# Designing a minibinder against a histidine phosphatase family protein

The target was a histidine phosphatase family protein from an Actinomycetes bacterium.

Target sequence, possibly one domain of the protein: MKFVLVRHGATEWSLSGRHTGRTDLPLLAQGRSQAESARPLVQAITAGCDAVALSSSPLIRAQETASIIVGAGKFDVDDRLREFDYGAYEGLTTPEIKAMVPDWTLWDGCPGGESMHHVVARVDAFLRDARARDVQVTVVFAHGHLLRILAARALDQPGSLGRHLALDTGSVSEIEDLRDGPAITRWNNCGR

Starting sequence of the 64-residue binder: GRRREYEYEADDIEELLRRFDLDPSRIRRFGNIYYYDNDNPNKRYLFYKRDGKVVLVVIVREDD

In silico complex, binder last:
């Protein structure tokens, strides 16, 4: 199985550094351009594959990215690919949060939001179902925090490994189940 | 350090302030969050509203 991970393009809050969970913001023009730039790479990776599964987060920024890259094709919407629920920190920047909790990092979690355990559980369920499909490639359109955890879990690592896996808007990454185990074969490629 | 969170709920913030012996004059607001301005970086108090109630989150960092 090969996983192709696509982080949605830029939104108003991704540019301003605001944590965006369930707030359903659309792509900016720049975000649409990022998706257009990623299209040739995703098409090249999937070229010659007889069976490809396409899955998107339900949030509009991910679905818009998927629509631009997939074109006339179809994709499934999977609620398990939704971004981390940031709870009380929704819409705040890191400096704003650190004014209240000086040592806070994204990997510490958010009050009223999702736990790492809950995100890992829904990611593991998605990966199990995807690996059970009779397809060569699964393309995933989702979010920065979610995809970093998904990548860690696809490698049979703790979700916290995601803290070391930087991921930009509009980027394309690959994880492949090799003979010796799952491996990252491309990470955080911003297209050309 | 180990980080732990404890959640408490009440009908109003004053009940929680009394319960935890917190000085009301040290409460600050940022957007929809209220926090307790204290000098202890290892114990933080945040308040927010959820479903008509006030939620207090106590964030504690401990030495390993």
């Amino acid at each position: 199985m090969k996983f192709v991970l696509v982080r949605h393009g830029a939104t108003e809050w991704s540019l301003s550094g605001r944590h965006t969970g369930r707030t359903d913001l659309p792509l900016l023009a720049q975000g649409r351009s990022q998706a257009e730039s990623a299209r040739p790479l995703v098409q090249a990776i999937t070229a010659g594959c007889d069976a490809v599964a396409l899955s998107s987060s339900p949030l509009i920024r991910a679905q818009e990215t998927a629509s631009i890259i997939v074109g006339a094709g179809k994709f499934d919407v999977d609620d398990r690919l939704r971004e981390f629920d940031y709870g009380a920190y929704e819409g705040l920047t890191t400096p704003e949060i650190k004014a209240m909790v000086p040592d806070w990092t994204l990997w510490d979690g958010c009050p009223g939001g999702e736990s790492m355990h809950h995100v890992v559980a829904r990611v593991d369920a998605f990966l199990r179902d995807a690996r059970a499909r009779d397809v060569q490639v699964t393309v995933v359109f989702a979010h920065g925090h979610l995809l970093r955890i998904l990548a860690a879990r696809a490698l049979d690592q703790p979700g916290s490994l995601g803290r070391h896996l930087a991921l930009d808007t509009g980027s394309v990454s690959e994880i492949e189940d090799l003979r010796d185990g799952p491996a990252i074969t491309r990470w955080n490629n911003c297209g050309r | 350090g180990r980080r732990r969170e404890y959640e408490y709920e009440a009908d109003d913030i004053e009940e929680l302030l009394r319960r935890f012996d917190l000085d009301p004059s040290r409460i600050r607001r940022f957007g929809n969050i209220y926090y307790y301005d204290n000098d202890n970086p290892n114990k933080r108090y945040l308040f927010y509203k959820r479903d008509g109630k006030v939620v207090l989150v106590v964030i504690v960092r401990e030495d390993d």

Every structure and binding outcome described here was computed, and none was measured.

## Strands facing the target's Met100 and Val101

Round 1 examined isoleucine in place of the binder's Phe30, together with leucine in place of Ile59. Predicted binding was greatly enhanced. The starting design had no reliable position on the target, whereas now Ile30, on binder strand 2, lay against the target's helical Glu96 and Met100, and Leu59, on strand 5, met the target's Val101. Aliphatic side chains plausibly suited this largely nonpolar patch, although the round could not separate their contributions. Both were kept in the running best.

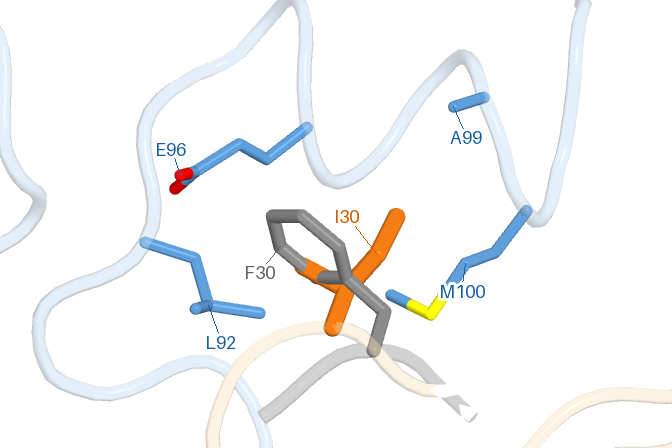
Isoleucine in place of Phe30 near the target's Glu96 and Met100, with the old side chain gray, the new one orange and target residues blue. Only one of the repeated predictions is pictured each time, with dashes for its possible hydrogen bonds; a bond that most other predictions lack is treated as absent in the text.

Relative to the running best, round 2's lysine in place of Leu46 and glutamate in place of Leu59 seemed, in the model, to strongly disfavor complex formation. Leu46, on strand 4, had nestled against the target's Tyr89, Met100 and Val101, with Leu59 also covering Val101. The variant could not be placed with confidence. Burying charges against nonpolar groups costs them their water, a likely explanation, though either replacement could have been responsible.

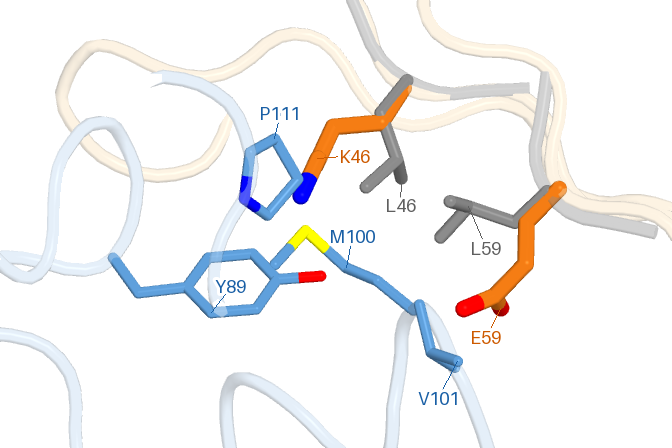
Lysine in place of Leu46 and glutamate in place of Leu59, laid onto the earlier design's pose near the target's Tyr89, Met100 and Val101.

In round 3, the variant with alanine in place of Gly31 and glycine in place of Arg44 was predicted to perform far worse than the running best. Arg44, on strand 4, had hydrogen-bonded to the backbone of the target's Met100 and rested on Val101 and Pro102. Glycine kept none of this, and the binder's Arg3 also lost touch with the target's Asp108. In a binder loop, Ala31 only grazed the target's Leu92, where Gly31 had made no lasting contact. Losing the arginine was the likelier cause, but it was not tested alone.

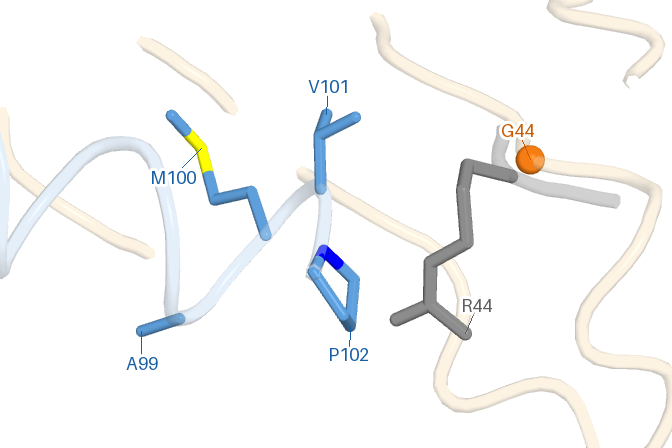
Glycine in place of Arg44 near the target's Met100, Val101 and Pro102.

## The patch around the target's Ala88 and Tyr89

For round 4, phenylalanine in place of the binder's Ile33, the computed change in binding was a large decrease. From strand 3, Ile33 had fitted against the target's Ala88, Tyr89 and Met100, but with phenylalanine no dependable binding arrangement emerged. Both side chains are hydrophobic, so the size or flat shape of the ring was probably at fault.

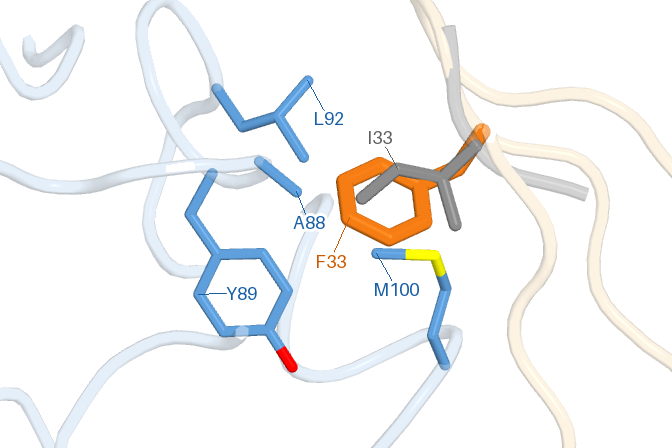
Phenylalanine in place of Ile33 near the target's Ala88, Tyr89 and Met100.

Checked in silico in round 5, leucine in place of Ile33 looked like a downgrade. Leucine kept the same target neighbors and also reached Leu92, while the binder's Tyr48 gained a hydrogen bond to the backbone of the target's Gly112. However, the binder's Arg44 came away from Pro102, and its Leu46 from Val101. Leucine branches one carbon farther out than isoleucine, which may have shifted how the strands sat. New contacts did not guarantee a better prediction.

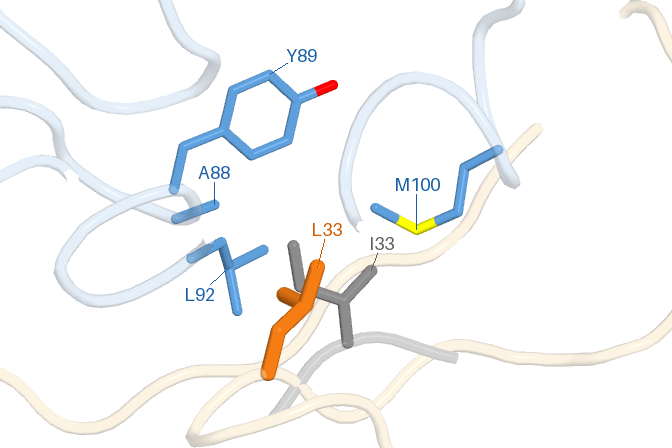
Leucine in place of Ile33 near the target's Ala88, Tyr89, Leu92 and Met100.

## Along the target's Val101 to Asp108

Round 6 examined tyrosine in place of the binder's Arg4, with isoleucine in place of Leu59. Predicted binding was essentially unaffected, and the running best stood. Neither residue at position 4, on strand 1, engaged the target consistently, and isoleucine met the target's Val101 just as leucine had. Position 59 therefore appeared to accept either isomer, which suggested that Ile30 had supplied most of the gain in round 1.

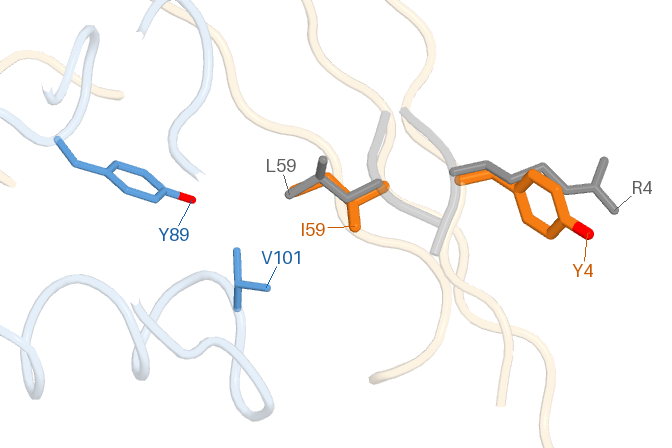
Isoleucine in place of Leu59 and tyrosine in place of Arg4, shown with the target's Tyr89 and Val101.

Relative to the running best, histidine in place of Arg61 seemed to disfavor the modelled complex in round 7. Arg61, on strand 5, had lain along the target's Asp103 and formed a salt bridge with it. Histidine, shorter and mostly uncharged at neutral pH, hardly reached that aspartate. The hydrogen bond from the binder's Arg44 to the target's Met100 backbone also disappeared. This acidic loop apparently preferred a long, positively charged partner.

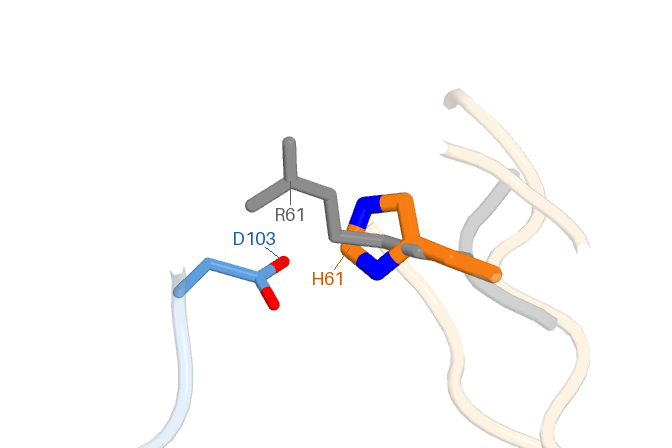
Histidine in place of Arg61 near the target's Asp103.

In round 8, the variant with isoleucine in place of Arg3 was predicted to perform better than the running best. On strand 1, isoleucine leaned on the target's Asp108, as arginine had done without forming a salt bridge. The differences lay elsewhere: the binder's Pro41 now touched the target's Pro102, and Arg61 traded its salt bridge with Asp103 for a hydrogen bond to the Pro102 backbone. Isoleucine favors strands and may have helped the binder settle against this loop, an indirect effect. Ile3 was carried forward.

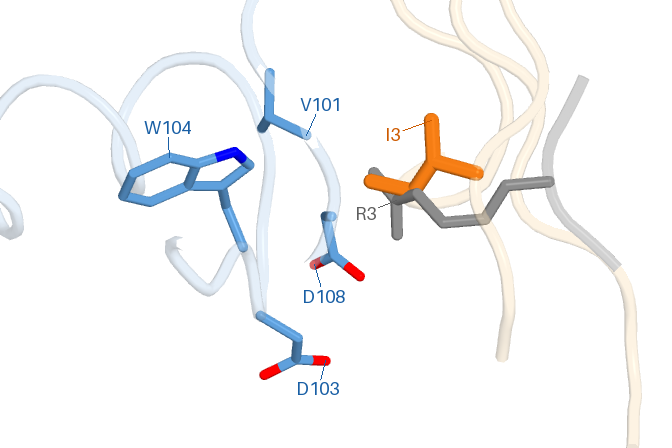
Isoleucine in place of Arg3 near the target's Asp103, Trp104 and Asp108.

For round 9, lysine in place of Pro41 combined with glutamine in place of Arg61, the predicted change in binding was a steep decrease. Pro41, in a binder loop, had rested on the target's Pro102, while Arg61 had lain against Asp103 and hydrogen-bonded to the backbone of both residues. The variant had no convincing placement. Losing proline's rigidity, arginine's reach and charge, or both could have loosened the hold on this target loop.

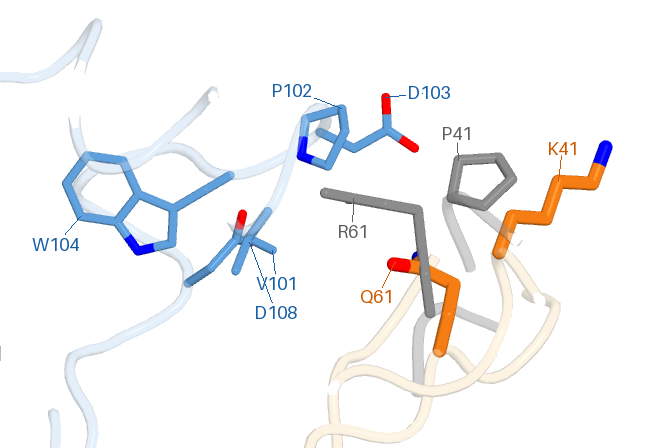
Glutamine in place of Arg61 and lysine in place of Pro41, shown with the target's Pro102, Asp103 and Asp108.

## The nonpolar face of the binder's strands

Checked computationally in round 10, phenylalanine in place of Leu59 looked like a major downgrade. Leucine's contact with the target's Val101 gave way to an uncertain binding position. Since isoleucine had been tolerated here, the site seemed to suit a medium-sized aliphatic group and to have little room for a ring.

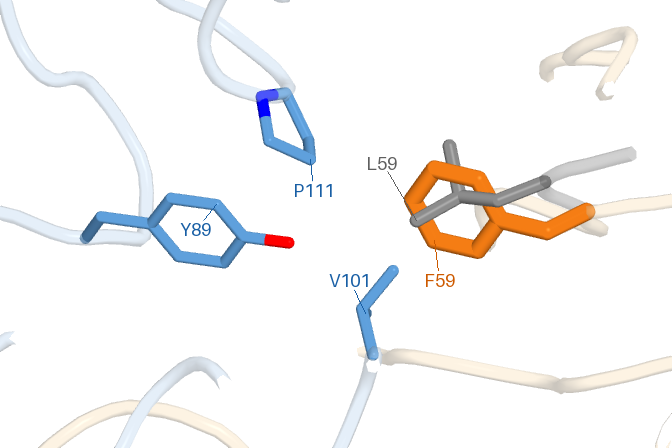
Phenylalanine in place of Leu59 near the target's Tyr89, Val101 and Pro111.

Round 11 examined aspartate in place of Leu46 and phenylalanine in place of Arg50, both on strand 4. Predicted binding was sharply diminished, and the binder could no longer be positioned reliably. Arg50 had made no persistent target contact, so suspicion fell on the loss of Leu46 from the target's Tyr89, Met100 and Val101. Charges of both signs had now fared badly at position 46, consistent with a need for a nonpolar residue, although each had come with another replacement.

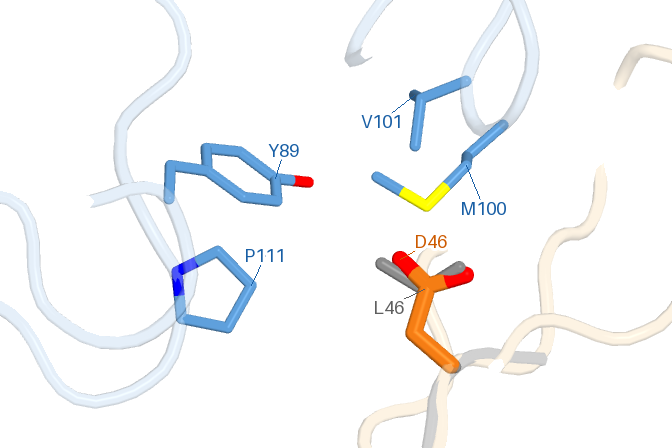
Aspartate in place of Leu46, laid onto the earlier design's pose near the target's Tyr89, Met100 and Val101.

Relative to the running best, round 12's phenylalanine in place of Tyr35 seemed to weigh heavily against complex formation in the model. Tyr35, on strand 3, had pressed against the target's Met100, and removing just its hydroxyl left no trustworthy arrangement. That hydroxyl had shown no hydrogen bond to the target, so the contacts did not explain the result.

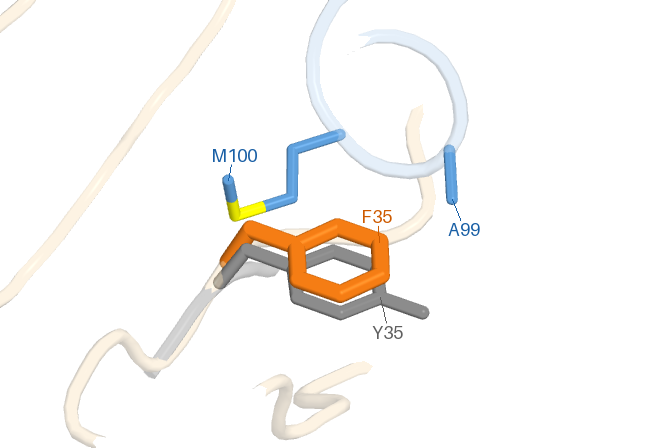
Phenylalanine in place of Tyr35 near the target's Ala99 and Met100.

In round 13, the variant with isoleucine in place of Val57 was predicted to perform much worse than the running best. Val57, on strand 5, had sat against the target's Pro111, whereas the variant found no well-defined position. Isoleucine adds only one carbon, so the fit here may have been very tight.

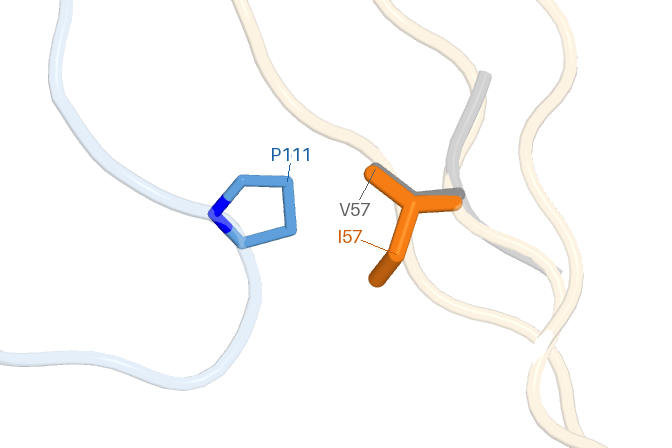
Isoleucine in place of Val57 near the target's Pro111.

For round 14, tryptophan in place of Ile33, the computed change in binding was a large decrease. Isoleucine's fit against the target's Ala88, Tyr89 and Met100 was lost, with no credible alternative. Together with rounds 4 and 5, this suggested a shape-selective site, where an isomer cost something and aromatic bulk cost far more.

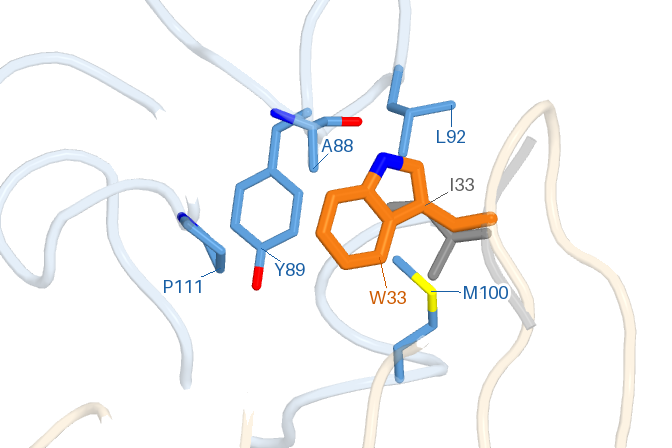
Tryptophan in place of Ile33, laid onto the earlier design's pose near the target's Ala88, Tyr89 and Met100.

## The binder loop beside the target's Leu92 and Glu96

Checked in silico in round 15, arginine in place of Gly31 with histidine in place of Asn32 looked like an upgrade. Neither original loop residue had held a steady contact. Arg31 formed a salt bridge with the target's Glu96, hydrogen-bonded to the Gly91 backbone and lay against Arg18, Leu92 and Glu96. His32 hydrogen-bonded to the backbone of the target's Ala88. These gains apparently outweighed any repulsion from the positive Arg18, though the credit could not be divided. Both replacements entered the running best.

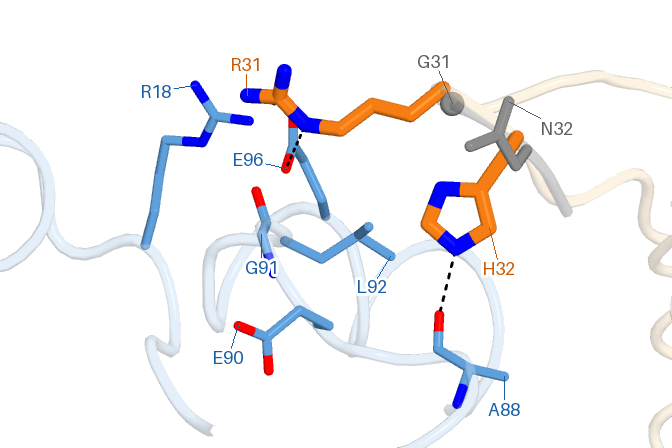
Arginine in place of Gly31 and histidine in place of Asn32 near the target's Arg18, Ala88, Gly91, Leu92 and Glu96.

Round 16 examined serine in place of Ile30 and glutamine in place of Arg31. Predicted binding was greatly diminished, and the binder's position became uncertain. Small, polar serine could hardly reproduce isoleucine's cover of the target's Glu96 and Met100, and neutral glutamine could not keep the salt bridge to Glu96. Either loss may have mattered, although earlier designs had settled on the target without Arg31, which pointed toward Ile30.

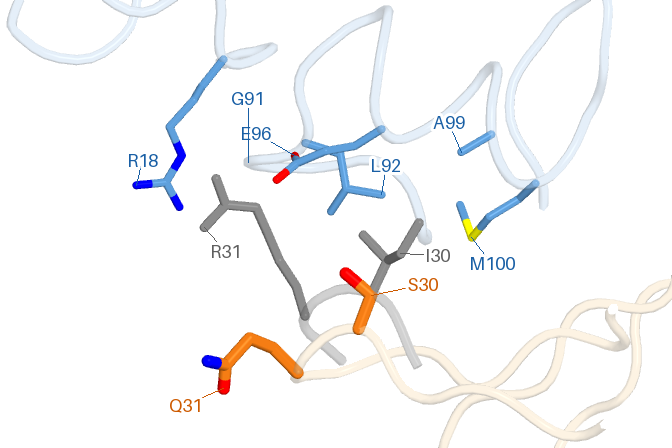
Glutamine in place of Arg31 and serine in place of Ile30, laid onto the earlier design's pose near the target's Arg18, Glu96 and Met100.

## What the target wanted from a binder

The best design overall came from round 15 and carried Ile3, Ile30, Arg31, His32 and Leu59. It had a confidently modelled interface and was predicted to bind far better than the start.

Final binder sequence: GRIREYEYEADDIEELLRRFDLDPSRIRRIRHIYYYDNDNPNKRYLFYKRDGKVVLVVLVREDD

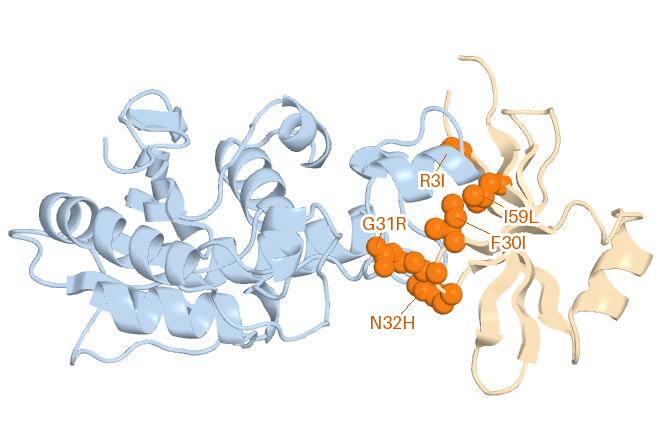
The whole final complex, with the target pale blue, the binder pale orange and side chains that differ from the start as orange spheres.

The predictions favored a closely fitted, largely nonpolar center over the target's Tyr89, Met100, Val101 and Pro111. On the binder, this meant isoleucine at 30 and 33, tyrosine at 35, leucine at 46, valine at 57, and leucine or isoleucine at 59.

Around that center, they favored binder arginines able to reach backbone groups and acidic side chains: Arg31 at the target's Gly91 and Glu96, Arg44 at Met100, and Arg61 at Pro102 and Asp103, with a salt bridge to Asp108 in the final model. The binder's His32 added a backbone hydrogen bond, and Ile3 and Pro41 lay against the target's Asp108 and Pro102, respectively. The evidence for positions 30, 31, 32, 41, 44 and 46 came from paired replacements and was less certain.

The predictions argued against aromatic rings at 33 or 59, charges in the nonpolar center, and shortening the arginines at 31, 44 or 61. Even conservative replacements at 33, 35 and 57 lowered predicted binding, so shape and chemical detail appeared to matter as much as hydrophobicity.